# Exploring a minibinder for a Vibrio transglutaminase

The target is the T1SS associated transglutaminase from Vibrio ishigakensis.

Target sequence: MVNTINNHYNNTYSYEYDKNIYNTSDFWATPEEFKANMKGDCEDFAIAKFFELKNFGFQDVKLLLVTTQRNTKHMVASVTIHNTVYILDNARDHISYLEERKDLRFEIAFNETDVWAGHGHNSTNTIPMRLKKFQRVLKAR

Starting binder sequence: SEVAEVFDHFFETGDLDAFVAAKIALAKRLGTPEAFREAYREAGEEAFADSDIETGYFEDYLNQ

This is the structural model for those sequences.
Amino acid sequence: MVNTINNHYNNTYSYEYDKNIYNTSDFWATPEEFKANMKGDCEDFAIAKFFELKNFGFQDVKLLLVTTQRNTKHMVASVTIHNTVYILDNARDHISYLEERKDLRFEIAFNETDVWAGHGHNSTNTIPMRLKKFQRVLKAR
Amino acid sequence: SEVAEVFDHFFETGDLDAFVAAKIALAKRLGTPEAFREAYREAGEEAFADSDIETGYFEDYLNQ
């Protein structure tokens, strides 16, 4: 199911820089806005997958802000099932195990309520989620 | 605290580039994991310092 969700979004929606869609380079679309436009950037894909996973009843779902080996900033979604972390990335046709993504530096993870350092797997210490851009996404739903 | 301002700015803006740049600058200025952890402890963000140190990202930031 998780890989089906990843492939559905990756194959159905087109990648496009936010500045070309919203006339700003730094906008996080709601799933509804993303689906209406049929296109978006990495954040828009990740956020749409995050909510779709929760709609299917997956409990341990996060958004991950990362730095790539090319020193670019990127966002992916993760889901933890039976202590195994899967990464959903708009740049990959298949979901990955966390351990397969050594090419990424996991800077910060978050969900609706919490922020974690790194990817957050097995981390018990959190900060309350106060990321203004995501709060807008949550309110707009 | 300087660390608290870095986090507040990130939560306000979502600017990951600026957040990572601030962590790099802090790591270089402090120079050791112990000083880095203490700065985060003073701001109440010790969990982030410990994660960066334990995962080796502190060393990556120091060497940027």

Every structure and outcome here is a computed prediction, untested by experiment.

## Round 1: tryptophan in place of Glu45, glutamine in place of Tyr61

Are these mutations in the binder likely to harm binding? Yes, they are likely harmful. Trp45 lies against the target's Ile127, as glutamate did, but Gln61 gives up tyrosine's packing on target Arg105 and hydrogen bond to target Glu107. That loss may contribute, despite a new salt bridge from binder Asp60 to the same arginine. The starting design stays.

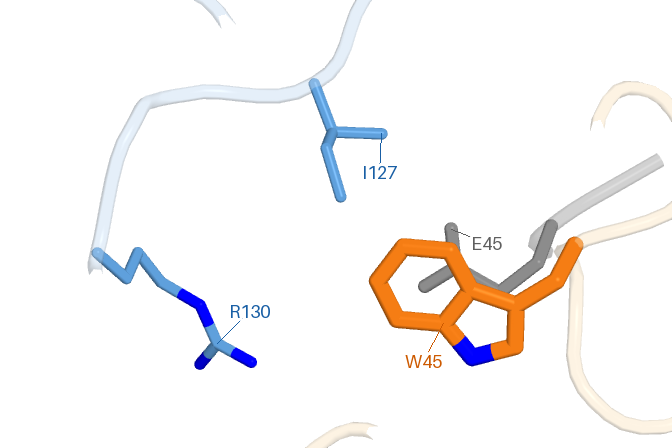
Tryptophan in place of Glu45 near target Ile127 and Arg130, with the old side chain gray, the new orange and target residues blue. Dashes in these pictures mark polar contacts in a single prediction; only those that persist from model to model count as bonds in the text.

## Round 2: methionine in place of Leu16, glutamate in place of Lys23

Should we expect better or worse binding? Much worse, and the model finds no convincing way to dock this variant. In the second helix, Leu16 sits against target Leu65, Lys73 and Glu107, while Lys23 forms a salt bridge with that glutamate. Reversing the charge plausibly turns attraction into repulsion, though methionine may share the blame.

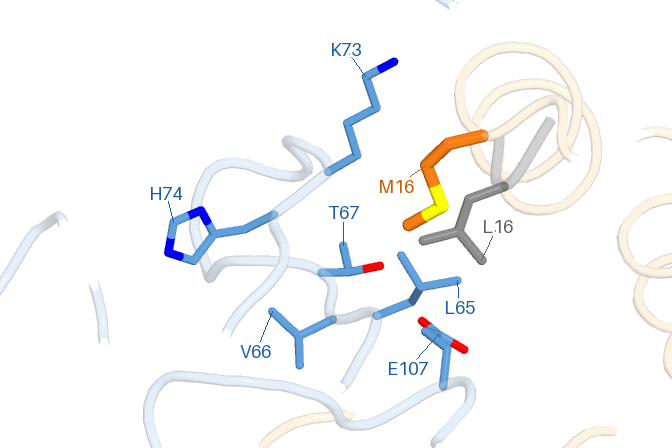
Methionine in place of Leu16, near target Leu65, Lys73 and Glu107.

## Round 3: glycine in place of Phe10, leucine in place of Phe11, lysine in place of Val20, tyrosine in place of Ala47

What happens to binding? It likely falls sharply, leaving no reliable bound arrangement. The first helix's phenylalanines cover a hydrophobic patch on the target: Phe10 meets Leu65, Ile108 and Leu131, and Phe11 meets Val115, Ile127, Arg130 and Leu131. Shrinking them probably uncovers it, although Lys20 also brings positive charge toward target Lys73, and Tyr47 adds bulk by target Asn125.

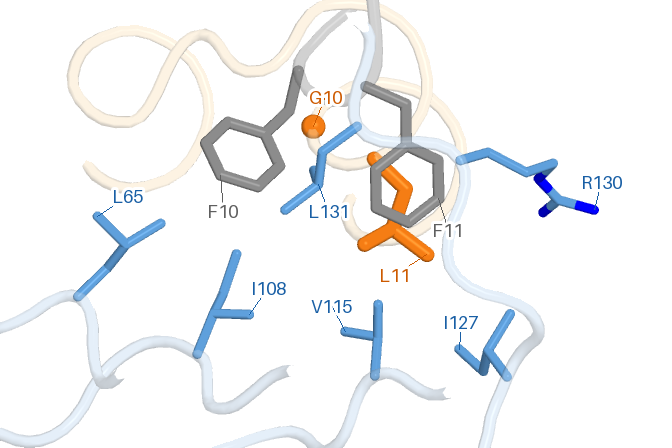
Leucine in place of Phe11 and glycine in place of Phe10, near target Leu65, Ile108, Ile127 and Leu131.

## Round 4: tryptophan in place of Glu12, lysine in place of Tyr61

Is this variant worse than the best design so far? Yes, it is predicted to be far worse, with its placement uncertain. Tryptophan cannot reproduce Glu12's salt bridge to target Lys132, and lysine puts a positive charge where tyrosine leaned on target Arg105. Either could matter.

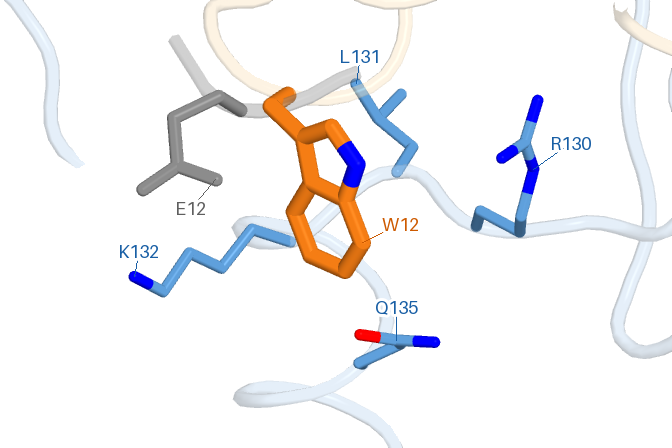
Tryptophan in place of Glu12, overlaid on the earlier pose near target Arg130, Leu131 and Lys132.

## Round 5: aspartate in place of Glu45 and of Ala47

Is binding enhanced? Yes, the prediction improves. In the fourth helix, Ala47 merely rested on target Asn125, whereas Asp47 also hydrogen-bonds to it, a natural pairing of carboxylate and amide. The shorter Asp45 only grazes target Ile127, and binder Asp60 gains a salt bridge to target Arg105. The hydrogen bond may help, but its effect is not isolated. Both mutations are carried forward.

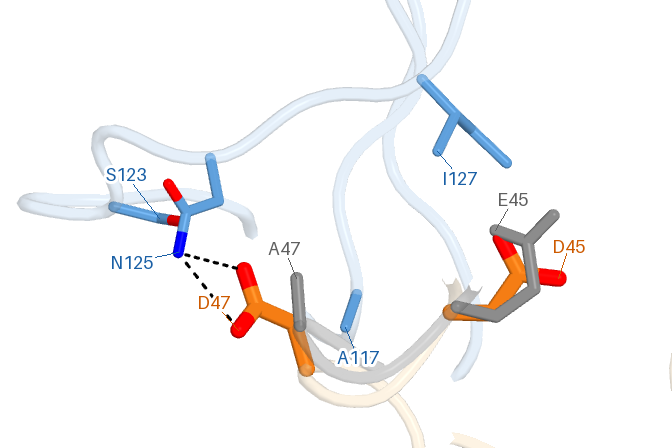
Aspartate in place of Ala47 and Glu45, near target Asn125 and Ile127.

## Round 6: isoleucine in place of Leu16, glutamate in place of Asp45 and of Asp47, glutamine in place of Phe48

Would these compromise the binder's hold? Probably not; it is predicted to stay about the same. Ile16 keeps leucine's contacts, Glu47 keeps the hydrogen bond, and Glu45 reaches target Ile127. Gln48 retains target Ala117 but loses the ring's contacts with target Ile108 and Trp116. Elsewhere, binder Tyr61 regains its contacts while Lys23 and Asp60 lose their salt bridges, so gains and losses may cancel. The round 5 design stays.

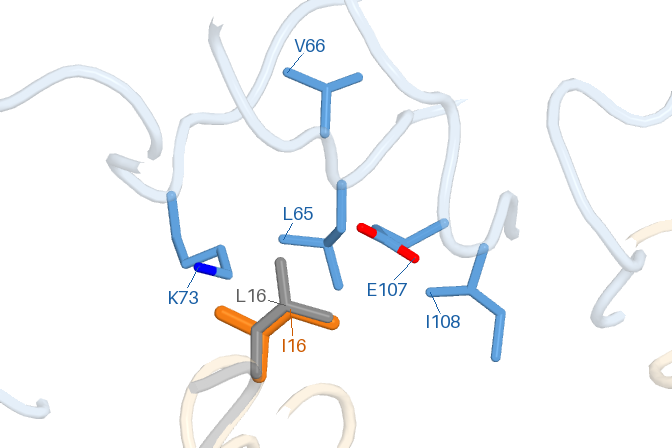
Isoleucine in place of Leu16, near target Leu65 and Lys73.

## Round 7: valine in place of Ala27, tyrosine in place of Asp45, proline in place of Asp47, lysine in place of Leu62

Is this combination likely to be harmful? Yes, predicted binding weakens, and the binder shifts position. Tyr45 gains packing on target Ala117 and Ile127, but Pro47 loses the hydrogen bond to target Asn125. Proline also lacks the backbone NH that helps hold a helix together, making it a reasonable suspect. Positions 27 and 62 make no lasting target contact before or after.

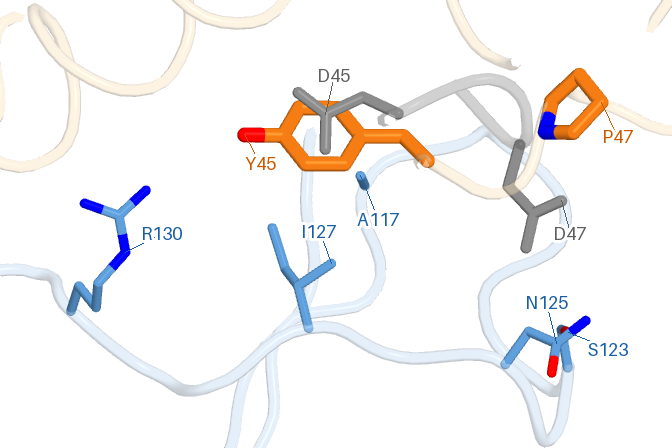
Tyrosine in place of Asp45 and proline in place of Asp47, near target Ala117, Asn125 and Ile127.

## Round 8: serine in place of Phe7, histidine in place of Phe10

If we ordered this variant, should we expect better or worse binding? Far worse, and no dependable complex emerges. Phe7 rests on target Ile127, next to the patch under Phe10. Serine is small and polar, and histidine is a more polar ring, so the pair probably suits this greasy surface poorly.

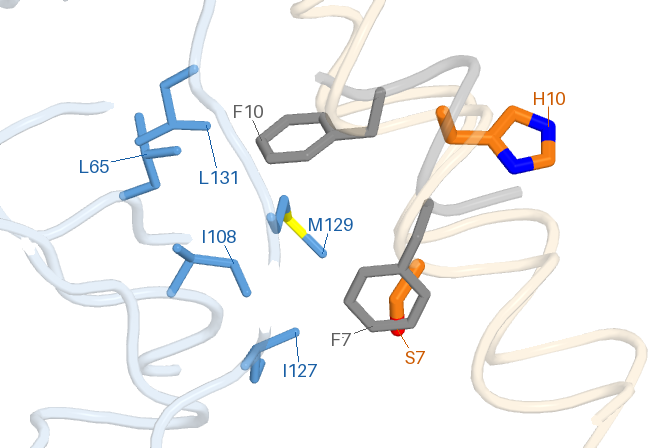
Histidine in place of Phe10 and serine in place of Phe7, near target Leu65, Ile108, Ile127 and Leu131.

## Round 9: glutamine in place of Phe19, leucine in place of Tyr57

Which way does binding go? It likely goes down steeply. Yet Gln19 still touches target Ile108, and Leu57 keeps target Arg105 while adding Glu107. The salt bridges from binder Lys23 and Asp60 disappear, but round 6 tolerated that. The contacts do not explain the drop well; perhaps the aromatic rings fill these sites better.

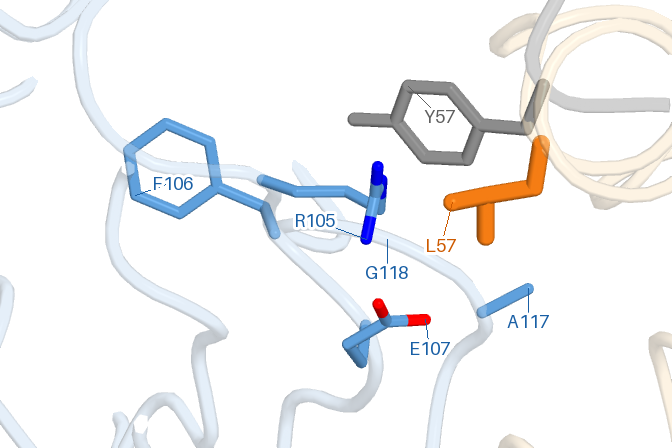
Leucine in place of Tyr57 near target Arg105, Phe106 and Glu107, with the old binder overlaid on the new pose.

## Round 10: glutamine in place of Phe10, phenylalanine in place of Tyr57

Does this variant bind worse than the best design so far? Yes, far worse in the prediction, which cannot settle on a pose. Phe57 keeps the ring that lay against target Arg105 and sheds only a hydroxyl. Gln10 puts a polar amide into the hydrophobic patch, which seems the likelier cause.

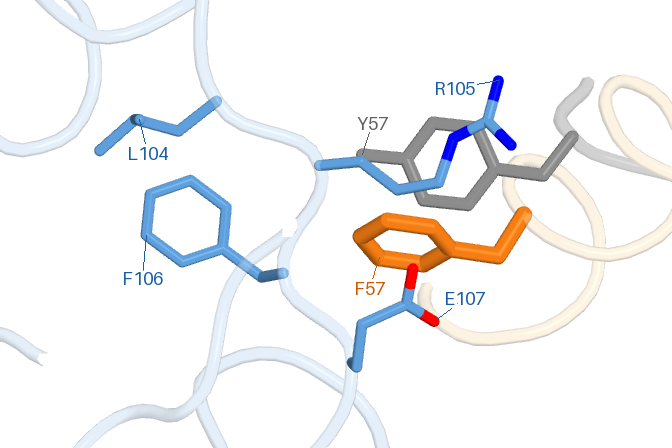
Phenylalanine in place of Tyr57, overlaid on the earlier pose near target Arg105 and Phe106.

## Round 11: asparagine in place of Phe7, tryptophan in place of Phe11, alanine in place of Glu12, methionine in place of Tyr61

Do these enhance binding? No, it is predicted to be greatly diminished, with no trustworthy docking. Asn7 removes a ring from target Ile127, Ala12 cannot pair with target Lys132, and Met61 replaces a tyrosine that only brushes the target. The larger Trp11 might disturb the fit that lets Phe11's backbone hydrogen-bond to target Lys132. We cannot separate these effects.

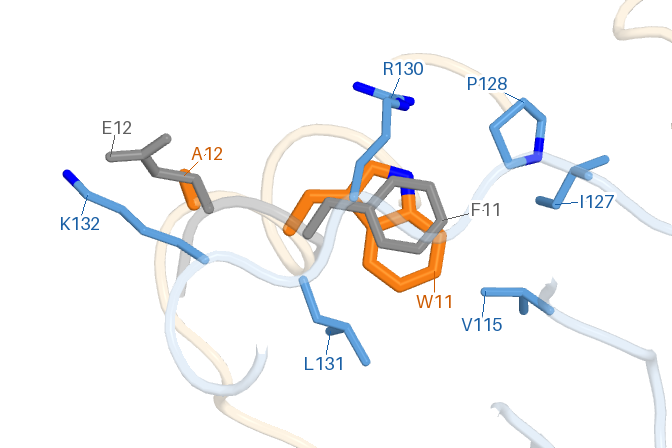
Tryptophan in place of Phe11 and alanine in place of Glu12, overlaid on the earlier pose near target Ile127, Leu131 and Lys132.

## Round 12: arginine in place of His9, tyrosine in place of Leu16, phenylalanine in place of Asp45, asparagine in place of Asp50

Would the hold be compromised? Unlikely; it would probably tighten. Tyr16 keeps leucine's contacts with target Leu65 and Lys73, reaches target Val66 and Glu107, and hydrogen-bonds to that valine's backbone. Phe45 settles on target Ile127, a hydrophobic match that aspartate lacked, and binder Phe48 joins it there. Positions 9 and 50 have no stable target contact either way. No single mutation can claim the gain, and all four are carried forward.

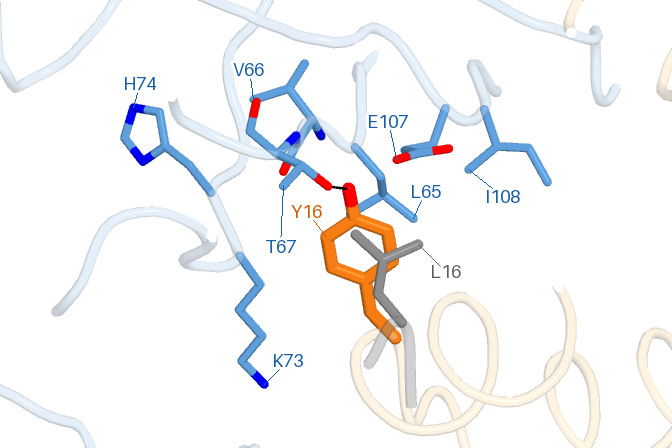
Tyrosine in place of Leu16, near target Leu65, Val66, Lys73 and Glu107.

## Round 13: asparagine in place of Glu12, histidine in place of Phe48

Is this pair likely to hurt binding? No, it is likely neutral. Asn12 loses the salt bridge to target Lys132. His48 keeps target Ile108 and Ala117 but lets go of Val115, Trp116 and Ile127. Those lost contacts therefore look dispensable here. The round 12 design stays.

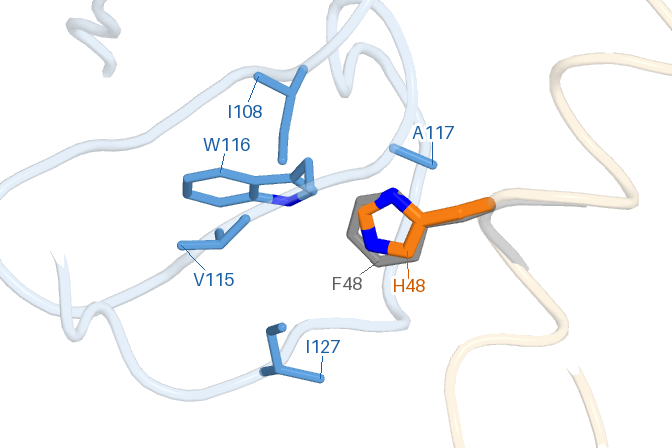
Histidine in place of Phe48, near target Ile108, Trp116 and Ala117.

## Round 14: isoleucine in place of Phe7, leucine in place of Ser51

Is binding expected to be better or worse? Considerably worse. Ile7 loses phenylalanine's faint touch on target Ile108, while Leu51 presses on target Gly118, which serine only skimmed. Binder Phe48 loses target Trp116, and Tyr57 loses its packing and backbone hydrogen bond with target Phe106. The added bulk may push this side of the binder out of place.

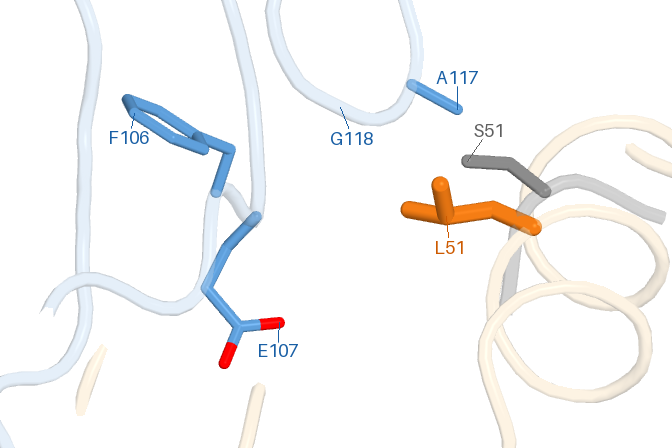
Leucine in place of Ser51, near target Ala117 and Gly118.

## Round 15: histidine in place of Phe11, valine in place of Phe19 and of Asp47, leucine in place of Phe48

What happens to binding here? It likely drops a long way, and the binder has no clear resting place. His11 brings polarity to target Ile127 and Leu131, Val19 and Leu48 offer less surface to target Ile108, and Val47 has no side-chain hydrogen bond for target Asn125. The damage may be cumulative.

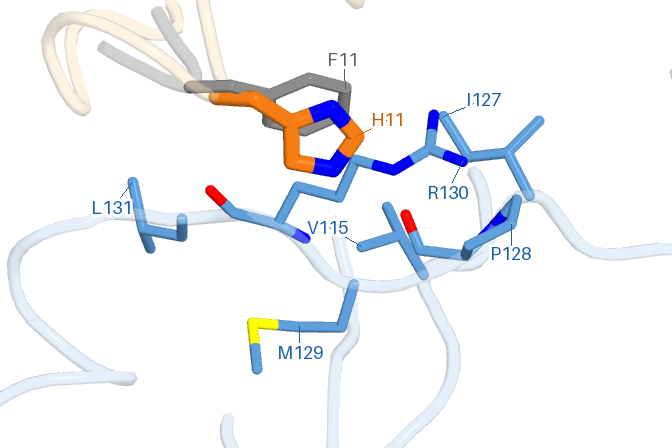
Histidine in place of Phe11, near target Ile127, Arg130 and Leu131.

## Round 16: isoleucine in place of Tyr57, lysine in place of Tyr61

Is this variant the weaker binder? Yes, much weaker by prediction. Both fifth-helix tyrosines lie against target Arg105, with Tyr57 hydrogen-bonding to the target's Phe106 backbone and Tyr61 to its Glu107. Neither replacement stays in contact. Tyrosine probably suits this edge because it offers both a flat face for arginine and a hydroxyl for polar partners.

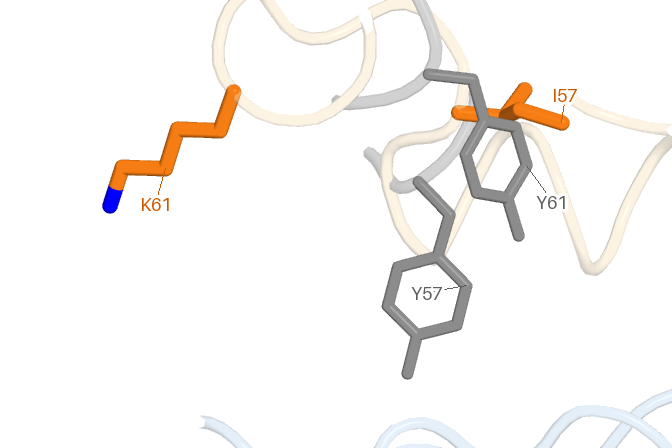
Isoleucine in place of Tyr57 and lysine in place of Tyr61, with the old binder overlaid on the new pose and no target residue near enough to draw.

## Round 17: serine in place of Asp17, leucine in place of Phe48

Is binding strengthened? No, it is predicted to be greatly weakened. Ser17 scarcely reaches target Lys73, where aspartate offered a complementary charge, and binder Lys23 loses its salt bridge. Leu48 retains only target Ala117 and Ile127. Since glutamine and histidine were tolerated at 48, suspicion leans toward losing Asp17, though leucine's branched shape could also fit badly.

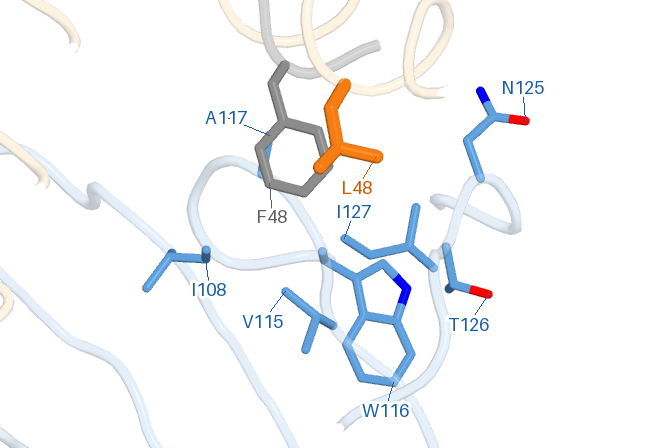
Leucine in place of Phe48, near target Trp116, Ala117 and Ile127.

## Round 18: arginine in place of Gly14, asparagine in place of Lys23, glutamate in place of Tyr61, histidine in place of Gln64

Would these loosen the hold? Yes, probably severely, and no credible bound pose remains. Asn23 removes a positive partner for target Glu107, while Glu61 brings a like charge toward it. Arg14 replaces a flexible loop glycine near target Lys133, risking strain and repulsion. Gln64 had only a glancing contact to lose.

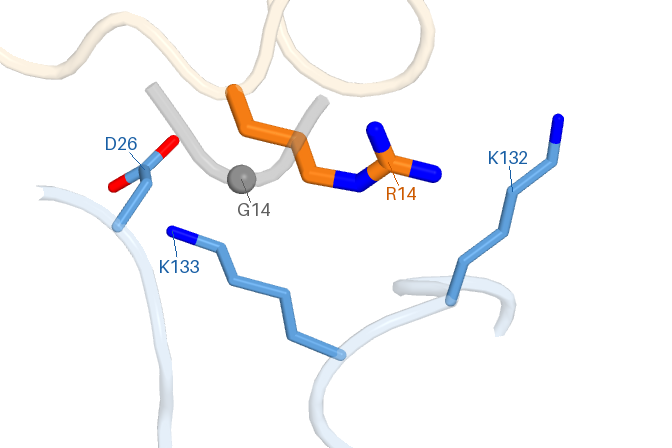
Arginine in place of Gly14, near target Asp26, Lys132 and Lys133.

## Round 19: tryptophan in place of Thr13, alanine in place of Tyr16

Is this pair likely to be harmful? No, it is likely beneficial. Ala16 keeps target Leu65 and Lys73 but gives up tyrosine's extra packing and hydrogen bond, and Trp13 only brushes target Asp26 and Lys133. Meanwhile, binder Phe7, Phe10 and Phe11 gain contact with target Ile108, Trp28 and Val115, respectively. The first helix may sit better, and a large side chain at 16 is evidently not required. Both mutations are kept.

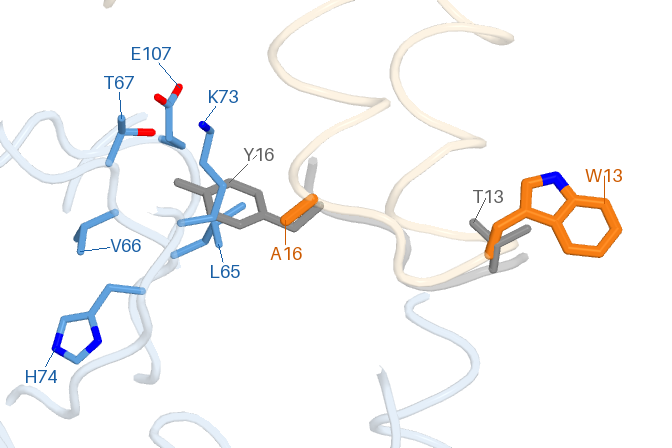
Alanine in place of Tyr16 and tryptophan in place of Thr13, with target Leu65, Lys73 and Glu107 drawn.

## What does this target want from a binder?

The best design overall comes from round 19, with a confidently modelled interface and far better predicted binding than the start. It carries Arg9, Trp13, Ala16, Phe45, Asp47 and Asn50.

Final binder sequence: SEVAEVFDRFFEWGDADAFVAAKIALAKRLGTPEAFREAYREAGFEDFANSDIETGYFEDYLNQ

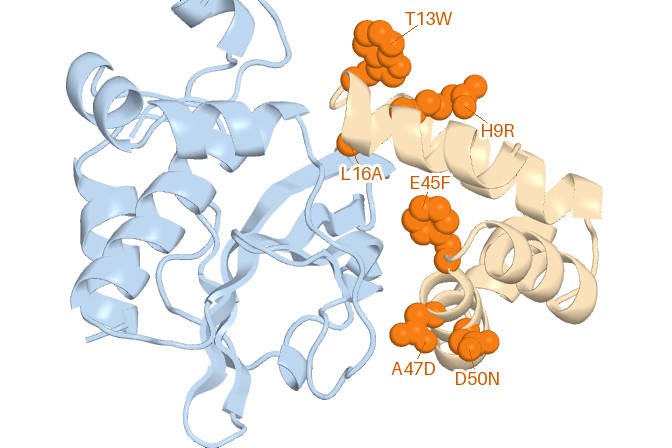
The final complex, with the target pale blue, the binder pale orange and side chains that differ from the start as orange spheres.

The predictions favor an aromatic core of binder Phe7, Phe10, Phe11 and Phe19 over the target's Leu65, Ile108, Val115, Ile127 and Leu131. Every variant altering these rings fares much worse, though always with accompanying mutations.

Around that core, they favor complementary charges: binder Asp8 for target Arg130, Asp17 for target Lys73, and Lys23 for target Glu107. They also favor tyrosines at 57 and 61 against target Arg105, an acidic hydrogen-bond partner at 47 for target Asn125, and phenylalanine at 45 on target Ile127. Positions 12, 16 and 48 allow more variety, with alanine sufficient at 16.

The predictions argue against polar or smaller residues in the core, extra negative charge near target Glu107, proline at 47, and probably bulk at 14 or 51. Since the mutations come in groups, each of these single-position preferences remains an inference.